Designing an antibody Fv against a DUF5615 domain-containing protein

A tyrosine projecting from a helix is the landmark of this site on the target, a DUF5615 domain-containing protein from unclassified Bacteroidota. The site also takes in a charged loop and a short β-strand.

Target sequence: MVPVLTDENLSGPIIQAIQQSEADLDLVRVQDIGLMGADDRRLLEWAAEQDRVLLTHDRETVPHFAYERIRRGEEVIGVVVIDDQVAPGQIVPKILSLIVQKDMDQFNNRVFFLSG

Starting Fv: VH: QVQLVQSGAEVKKPGSSVKVSCKASGGTFEFHIVGWVRQAPGQGLEWVGSVIPAWGIINYARKFQGRVTITADKSSNIAYMELTSLRFEDTAVYYCARSLNDEDEINLWNFKIYLDVWGQGTTVTVSS VL: QSALTQPPSASGSPGQSVTISCTGTYNDIGAYNYVSWYQQHAGKVPKLMIFEVSKRPSGVPDRFSGSKSGNTASLTVSGLQAEDEADYYCSSKVGLGIRAVFGGGTKLTVL

Predicted starting complex, target first:
């Protein structure tokens, strides 16, 4: 399983359902590391420093800054963009399928879009 | 089905500018690659530049850097290409085209670039 | 910047096969599996015939096929028909981002 970082706006019910399904998952919340209110560039930098895939609902700004990092020759471990209009029961299995079954190198420099 | 409709033909003088619009109907291009391709009379296809509107990712062919600006209005589903300091050799048909996003995964290092849906073209004539 | 190199013309008789080459560099065709082929009839807009080297969009006959080896991609049109007479352009991703290049085009004549 790959380690993950969740941004502050990721739905609490989604996080809870992930943790209930995969108790051994290395999941860090932005809230837990004192980065609440940090811009997306700082989150991507921290995720890269910590070798974590970023889970987010942000389908515009996060992918934009992820590409800017790639263009500068900086690393993006990976991004999973989760549709915020899909119920946790439908989306959490798809999230777990990615983070349990894929290796770190399959996430590198990639954005995954998950929807219902 | 998605359709791309471009603005009408333009006649311009050397040194002036032209701005061509491309509107999507029956679909969107917010998260797609929108490409601009031109074809001078009797010549082949030439890539001018591309944009992904939602992410503000824009690339220009080196030949056009400094003279071309590609923008998009996400709320109206309209992309624009503006070419400045027009020359006689800029006389061409200018196409917009959209890629299909056929996967749930995008490799930011290696974007898939192929143009499935094409606009009708906009003829730009540069004459004195 | 750099265009991909195609022969300026190709020809064949009905029922025959014709192969059109598209030669680039490591930085485009060699490094990426994002080669496309476009068909353009006179006075018409281009039509995507092949993407990702060898894949056909829905509605494109299976007599159109694509391949690549090293820095050269190929389009093969088998069972040649009169309506196949057109200009054919290859295109490839080049470098980082959303940049591409086209070949110079090949005029296919059906004899």
């Amino acid at each position: 399983m790959v380690p993950v970082l969740t941004d502050e706006n990721l739905s609490g019910p989604i996080i809870q359902a992930i943790q209930q399904s995969e108790a051994d998952l290395d999941l860090v919340r932005v809230q837990d590391i004192g980065l609440m209110g940090a811009d997306d560039r700082r989150l991507l930098e921290w995720a890269a420093e910590q070798d974590r895939v970023l889970l987010t609902h942000d389908r515009e700004t996060v992918p934009h800054f992820a590409y800017e990092r790639i263009r500068r020759g900086e690393e993006v471990i990976g991004v999973v963009v989760i549709d915020d209009q899909v119920a946790p029961g439908q989306i959490v299995p798809k999230i777990l399928s990615l983070i349990v079954q894929k290796d770190m190198d399959q996430f590198n420099n990639r954005v995954f879009f998950l929807s219902g | 089905q998605v359709q791309l409709v471009q603005s009408g033909a333009e006649v311009k003088k050397p040194g002036s500018s032209v701005k061509v619009s491309c509107k999507a109907s029956g679909g969107t291009f917010e998260f797609h690659i929108v490409g601009w391709v031109r074809q001078a009379p009797g010549q082949g296809l030439e890539w001018v530049g591309s944009v992904i509107p939602a992410w503000g990712i824009i690339n220009y062919a080196r030949k056009f850097q400094g003279r071309v600006t590609i923008t998009a209005d996400k709320s109206s589903n309209i992309a624009y290409m503006e070419l400045t300091s027009l020359r006689f050799e800029d006389t061409a048909v200018y196409y917009c085209a959209r890629s299909l996003n056929d996967e749930d995964e995008i490799n930011l290092w290696n974007f898939k670039i192929y143009l499935d849906v094409w606009g009708q073209g906009t003829t730009v004539t540069v004459s004195s | 910047q750099s265009a991909l190199t195609q022969p300026p013309s190709a020809s064949g008789s009905p029922g025959q096969s014709v192969t059109i080459s598209c030669t680039g560099t490591y930085n485009d065709i060699g490094a990426y599996n994002y080669v496309s082929w476009y068909q353009q009839h006179a006075g018409k807009v281009p039509k995507l015939m092949i993407f990702e080297v060898s894949k056909r969009p829905s509605g494109v006959p299976d007599r159109f096929s694509g391949s690549k080896s090293g820095n050269t991609a190929s389009l093969t049109v088998s069972g040649l028909q009169a309506e196949d007479e057109a200009d054919y352009y290859c295109s490839s991703k080049v470098g980082l981002g959303i940049r591409a290049v086209f070949g110079g085009g090949t005029k296919l004549t059906v004899l």

Numbering is sequential along each chain, and binder residues are marked VH or VL. The tyrosine, target Tyr67, meets VH Ile57 and VH Phe111. CDR-H3 runs along the target from Asn109 to Phe113, making backbone hydrogen bonds, while CDR-H1 and CDR-H2 face target Arg59 and Glu60. All the complexes here are computed models, and every outcome is a prediction drawn from them rather than a measurement.

1. VH Leu108Phe/Phe111Ala gives a large predicted loss against the starting design. In CDR-H3, VH Leu108 nestles against target Ala66, Ile70 and Val111 and pairs its backbone with target Asn109, while VH Phe111 rests on target Tyr67. The mutant cannot be placed reliably, so its contacts are unknown. A rigid ring may crowd the first position, and alanine may leave the tyrosine uncovered, but the two effects cannot be separated.

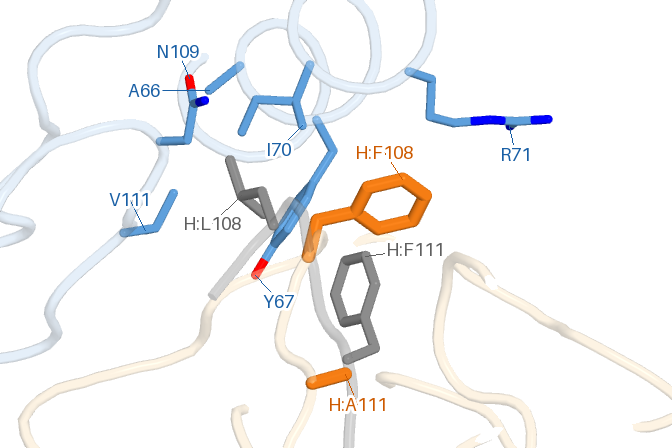
VH Leu108Phe/Phe111Ala near target Ala66, Tyr67, Ile70 and Val111, with old side chains gray, new ones orange and target residues blue. Dashes in these pictures mark polar contacts in a single prediction; some don't hold up in repeat predictions, and the text doesn't count them.

2. VH Asn107Glu is inferior to the starting design by the score. This CDR-H3 asparagine lies against target Arg110, so a glutamate might seem a natural salt-bridge partner, yet the model finds no convincing binding mode. VH Glu105 already pairs with that arginine, and a second carboxylate nearby may bring more repulsion than attraction.

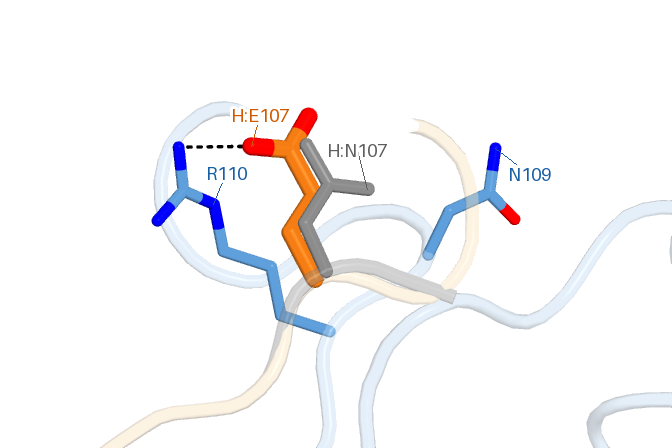
VH Asn107Glu beside target Asn109 and Arg110.

3. VH Asp104Gly/Trp109Arg brings a large predicted gain and becomes the best design so far. VH Gly104 keeps the aspartate's backbone hydrogen bond to target Phe113. Further along CDR-H3, VH Arg109 leans on target Ile70, as the tryptophan does, and also reaches target Asn109. Glycine may ease the loop's fit while removing a charge, and arginine offers an aliphatic stem with a polar tip, plausibly suited to this mixed surface. Either mutation, or both, could be responsible.

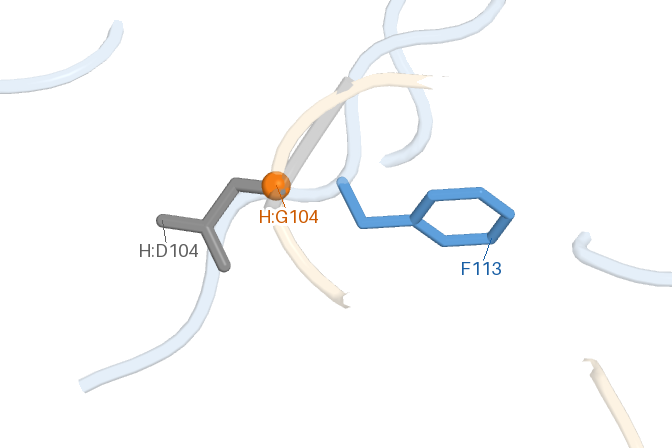
VH Asp104Gly beside target Phe113.

4. VH Trp55Leu/VL Leu96Ala comes out about level with the best design so far and is not kept. VH Trp55, in CDR-H2, hydrogen-bonds to the backbone of target Arg59 and spreads over Glu60, Pro63, His64 and Phe113. Leucine retains the backbone hydrogen bond to target His64 but packs only against Pro63 and Tyr67. In CDR-L3, VL Ala96 gives up target Ile70 and Arg71. VH Phe31 also leaves target Arg59, and VH Glu30 moves away from target Glu60. Relief of that repulsion might offset the lost packing.

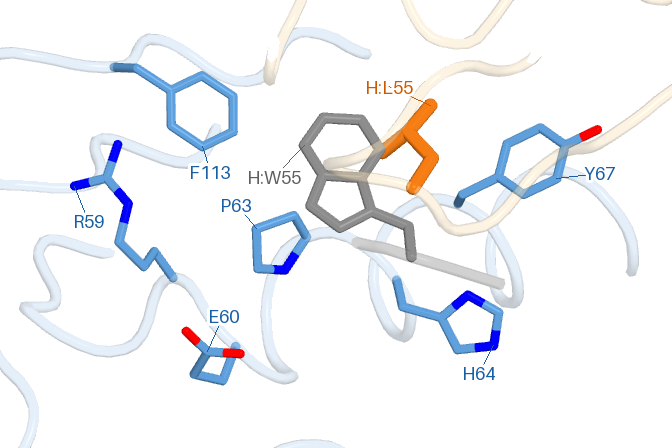
VH Trp55Leu among target Arg59, Glu60, Pro63, His64, Tyr67 and Phe113.

5. VL Leu96Ile makes no appreciable difference to the score, and leucine stays. Where leucine sits against target Ile70 and Arg71, the β-branched isoleucine only grazes Tyr67 and Ile70. This suggests that the light-chain contact with the helix contributes little.

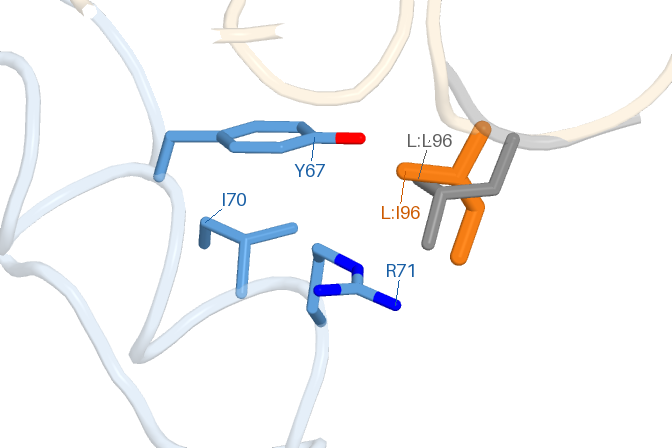
VL Leu96Ile near target Tyr67, Ile70 and Arg71.

6. VH Ile106Gln/Asn107Trp is expected to hurt badly and is dropped. VH Ile106 pairs its backbone with target Val111 and lays its side chain on Phe113, while VH Asn107 meets target Arg110. The mutant docks differently: VH Gln106 just brushes target Ser115, and VH Trp107 contacts target Lys94 and Leu114, with a backbone hydrogen bond to Ser115. A polar amide in a hydrophobic position, a bulky indole next door, or both, probably disrupt the original strand pairing.

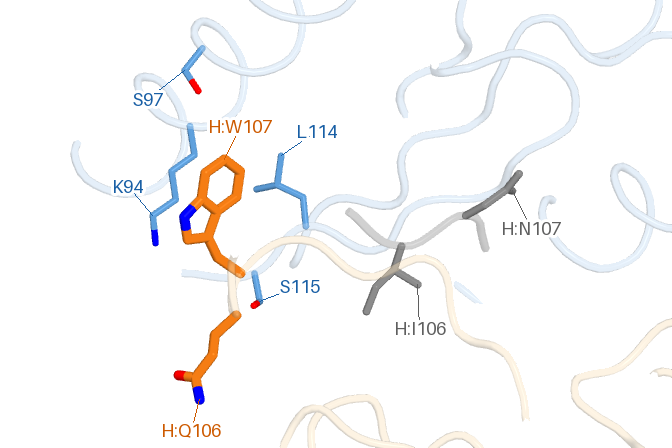
VH Ile106Gln/Asn107Trp with target Lys94, Ser97, Leu114 and Ser115, the earlier binder superposed on the mutant's pose.

7. With VH Ile106Lys/Phe111Leu, the design is far inferior by the score and is set aside. No dependable complex emerges. Lysine puts a charge where isoleucine covers target Phe113, and leucine removes the aromatic partner of target Tyr67. Burying a charge is costly and a leucine cannot reproduce a flat ring, so either could explain the result.

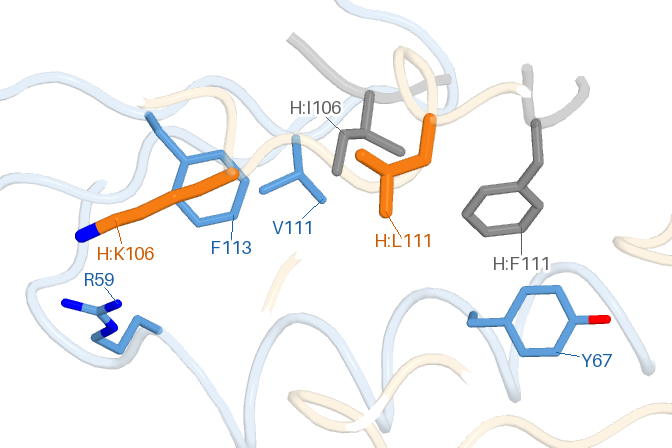
VH Ile106Lys/Phe111Leu superposed on the earlier design's pose, with target Arg59, Tyr67, Val111 and Phe113.

8. VH Ile106Gln/VL Gly97Leu produces a large predicted loss and is not retained. VL Gly97, in CDR-L3, makes only glancing contact with target Tyr67, and the mutant's placement is too uncertain to show whether leucine fits. All three designs with a polar replacement for VH Ile106 fare poorly, which suggests that its packing against target Phe113 matters, although each carries a second mutation.

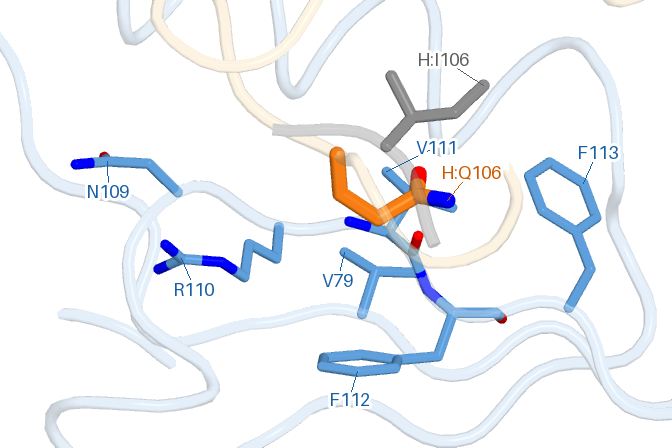
VH Ile106Gln superposed on the earlier design's pose, with target Arg110, Val111, Phe112 and Phe113.

9. VH Phe31Tyr/Phe111Tyr is far inferior by the score, so both phenylalanines remain. VH Phe31, in CDR-H1, lies against target Arg59, and VH Phe111 against target Tyr67. Adding just two hydroxyls leaves the model without a trustworthy docking. Perhaps one ring has no room for a hydroxyl, or no hydrogen-bond partner for it, but the contacts do not say which.

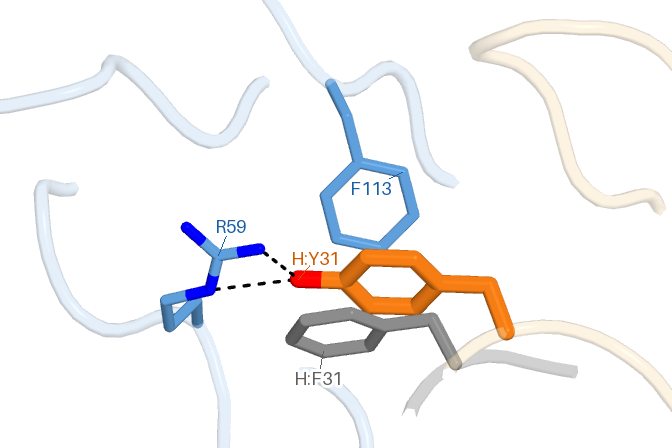
VH Phe31Tyr near target Arg59 and Phe113.

10. VH Glu30Lys is expected to help, and it joins VH Asp104Gly/Trp109Arg in the best design so far. The CDR-H1 glutamate forms a salt bridge with target Arg59 but also sits close to the like charge of Glu60. Lysine bridges to target Glu60 instead, as framework VH Lys74 already does. The benefit probably comes from turning that repulsion into an attraction, even at the price of the arginine pairing.

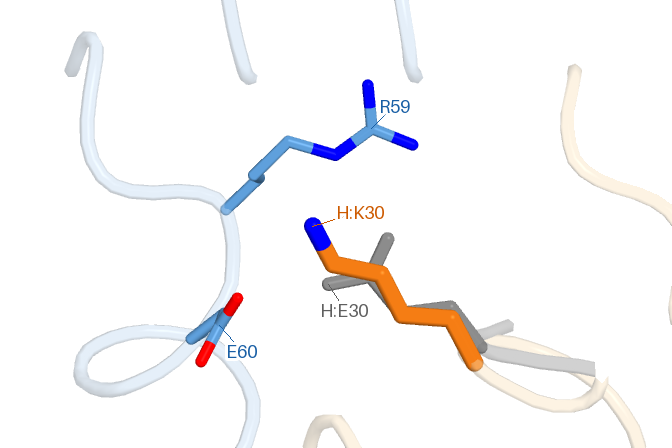
VH Glu30Lys beside target Arg59 and Glu60.

11. VL Leu96Ile, now on the VH Lys30 background, leaves the score essentially unchanged and is not adopted. Here the leucine only skims target Tyr67 and Ile70, and isoleucine skims Tyr67 alone. The contact varies from model to model, as one might expect at the rim of an interface.

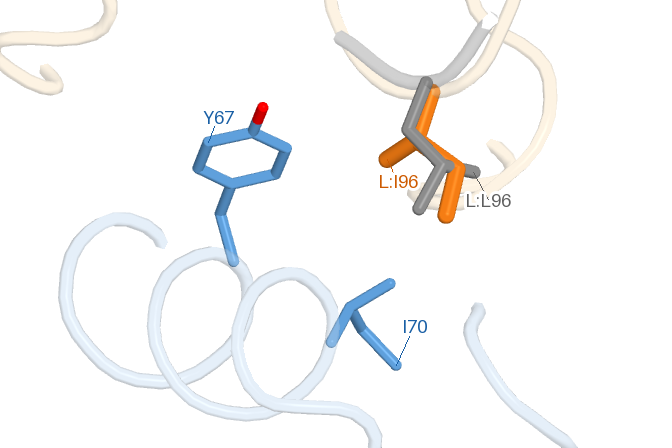
VL Leu96Ile near target Tyr67 and Ile70.

12. VH Leu108Met is predicted to be neutral, and the best design so far stands. Methionine preserves the backbone hydrogen bond to target Asn109 and the packing against Ala66, Tyr67 and Val111, while exchanging packing against Ile70 and Asn109 for Pro63. A flexible nonpolar chain of similar size apparently fills this space between helix and strand about as well as leucine.

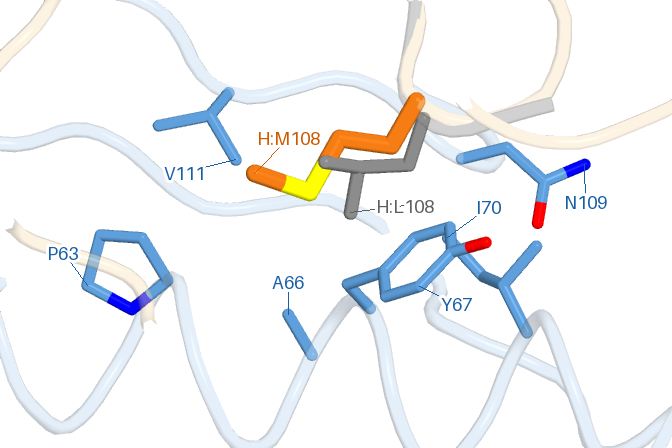
VH Leu108Met among target Pro63, Ala66, Tyr67, Ile70, Asn109 and Val111.

13. VH Ile52Phe is superior by the score and is carried forward. Neither residue at this CDR-H2 position makes a persistent contact with the target, so direct contacts do not explain the gain. Elsewhere, VH Lys30 now packs against target Glu60, and VH Trp55 reaches target Val111. The larger ring may brace the neighboring loops from within the antibody.

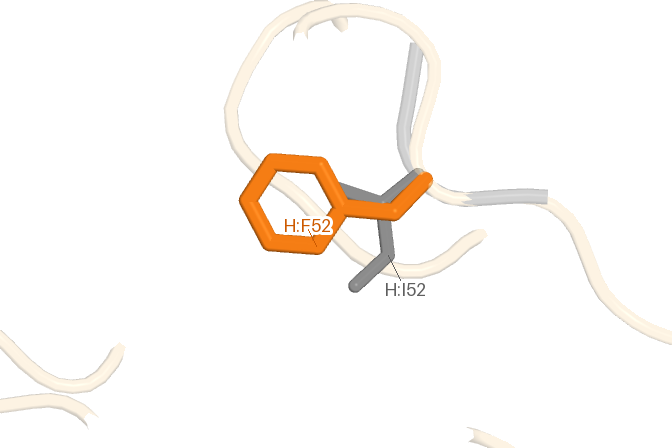
VH Ile52Phe, with no target residue near enough to draw.

14. VH Ala54Tyr/Gly104Glu leads to a large predicted loss and is discarded. In CDR-H2, VH Ala54 scarcely reaches target Glu60, whereas tyrosine hydrogen-bonds to target Arg59 and presses against both residues. Meanwhile VH Lys30 loses its packing and salt bridge with target Glu60. VH Glu104 keeps the backbone hydrogen bond to target Phe113. The tyrosine may displace the lysine, or restoring an acidic side chain at VH 104 may be costly in itself.

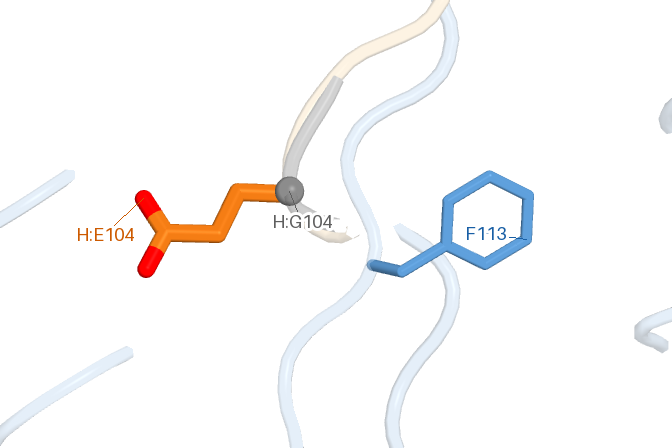
VH Gly104Glu beside target Phe113.

The best design overall comes from design 13. It carries VH Glu30Lys/Ile52Phe/Asp104Gly/Trp109Arg with VL unchanged, is far superior to the start by the score, and has a confidently modelled interface.

Final Fv: VH: QVQLVQSGAEVKKPGSSVKVSCKASGGTFKFHIVGWVRQAPGQGLEWVGSVFPAWGIINYARKFQGRVTITADKSSNIAYMELTSLRFEDTAVYYCARSLNDEGEINLRNFKIYLDVWGQGTTVTVSS VL: QSALTQPPSASGSPGQSVTISCTGTYNDIGAYNYVSWYQQHAGKVPKLMIFEVSKRPSGVPDRFSGSKSGNTASLTVSGLQAEDEADYYCSSKVGLGIRAVFGGGTKLTVL

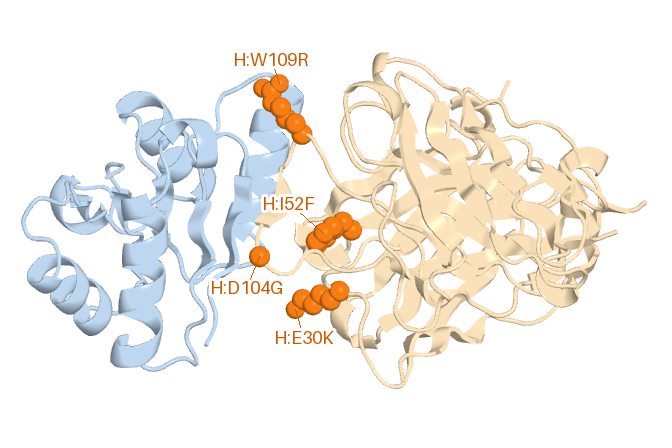
The final complex, with the target pale blue, the binder pale orange and side chains that differ from the start as orange spheres.

Against this target, the predictions favor a CDR-H3 whose backbone at VH 104, 106 and 108 pairs with target Phe113, Val111 and Asn109. They favor hydrophobic isoleucine at VH 106, leucine or methionine at VH 108, and phenylalanine at VH 111 against target Tyr67, though the evidence for 106 and 111 comes only from double mutations. VH Gly104 and Arg109 are likewise supported only as a pair. Target Arg110 is met by VH Glu105, which is never varied, and by neutral VH Asn107.

At the charged loop, the models prefer a positive residue at VH 30 facing target Glu60, with phenylalanine at VH 52 as likely indirect support. VL 96 tolerates other aliphatic residues, and VH 55 accepts leucine in the one combination tried. The predictions argue against glutamate at VH 107 and, with the caution due to paired mutations, against polar residues at VH 106, aromatic bulk at VH 54, 107 or 108, an acid at VH 104, and replacing the phenylalanines at VH 31 and 111.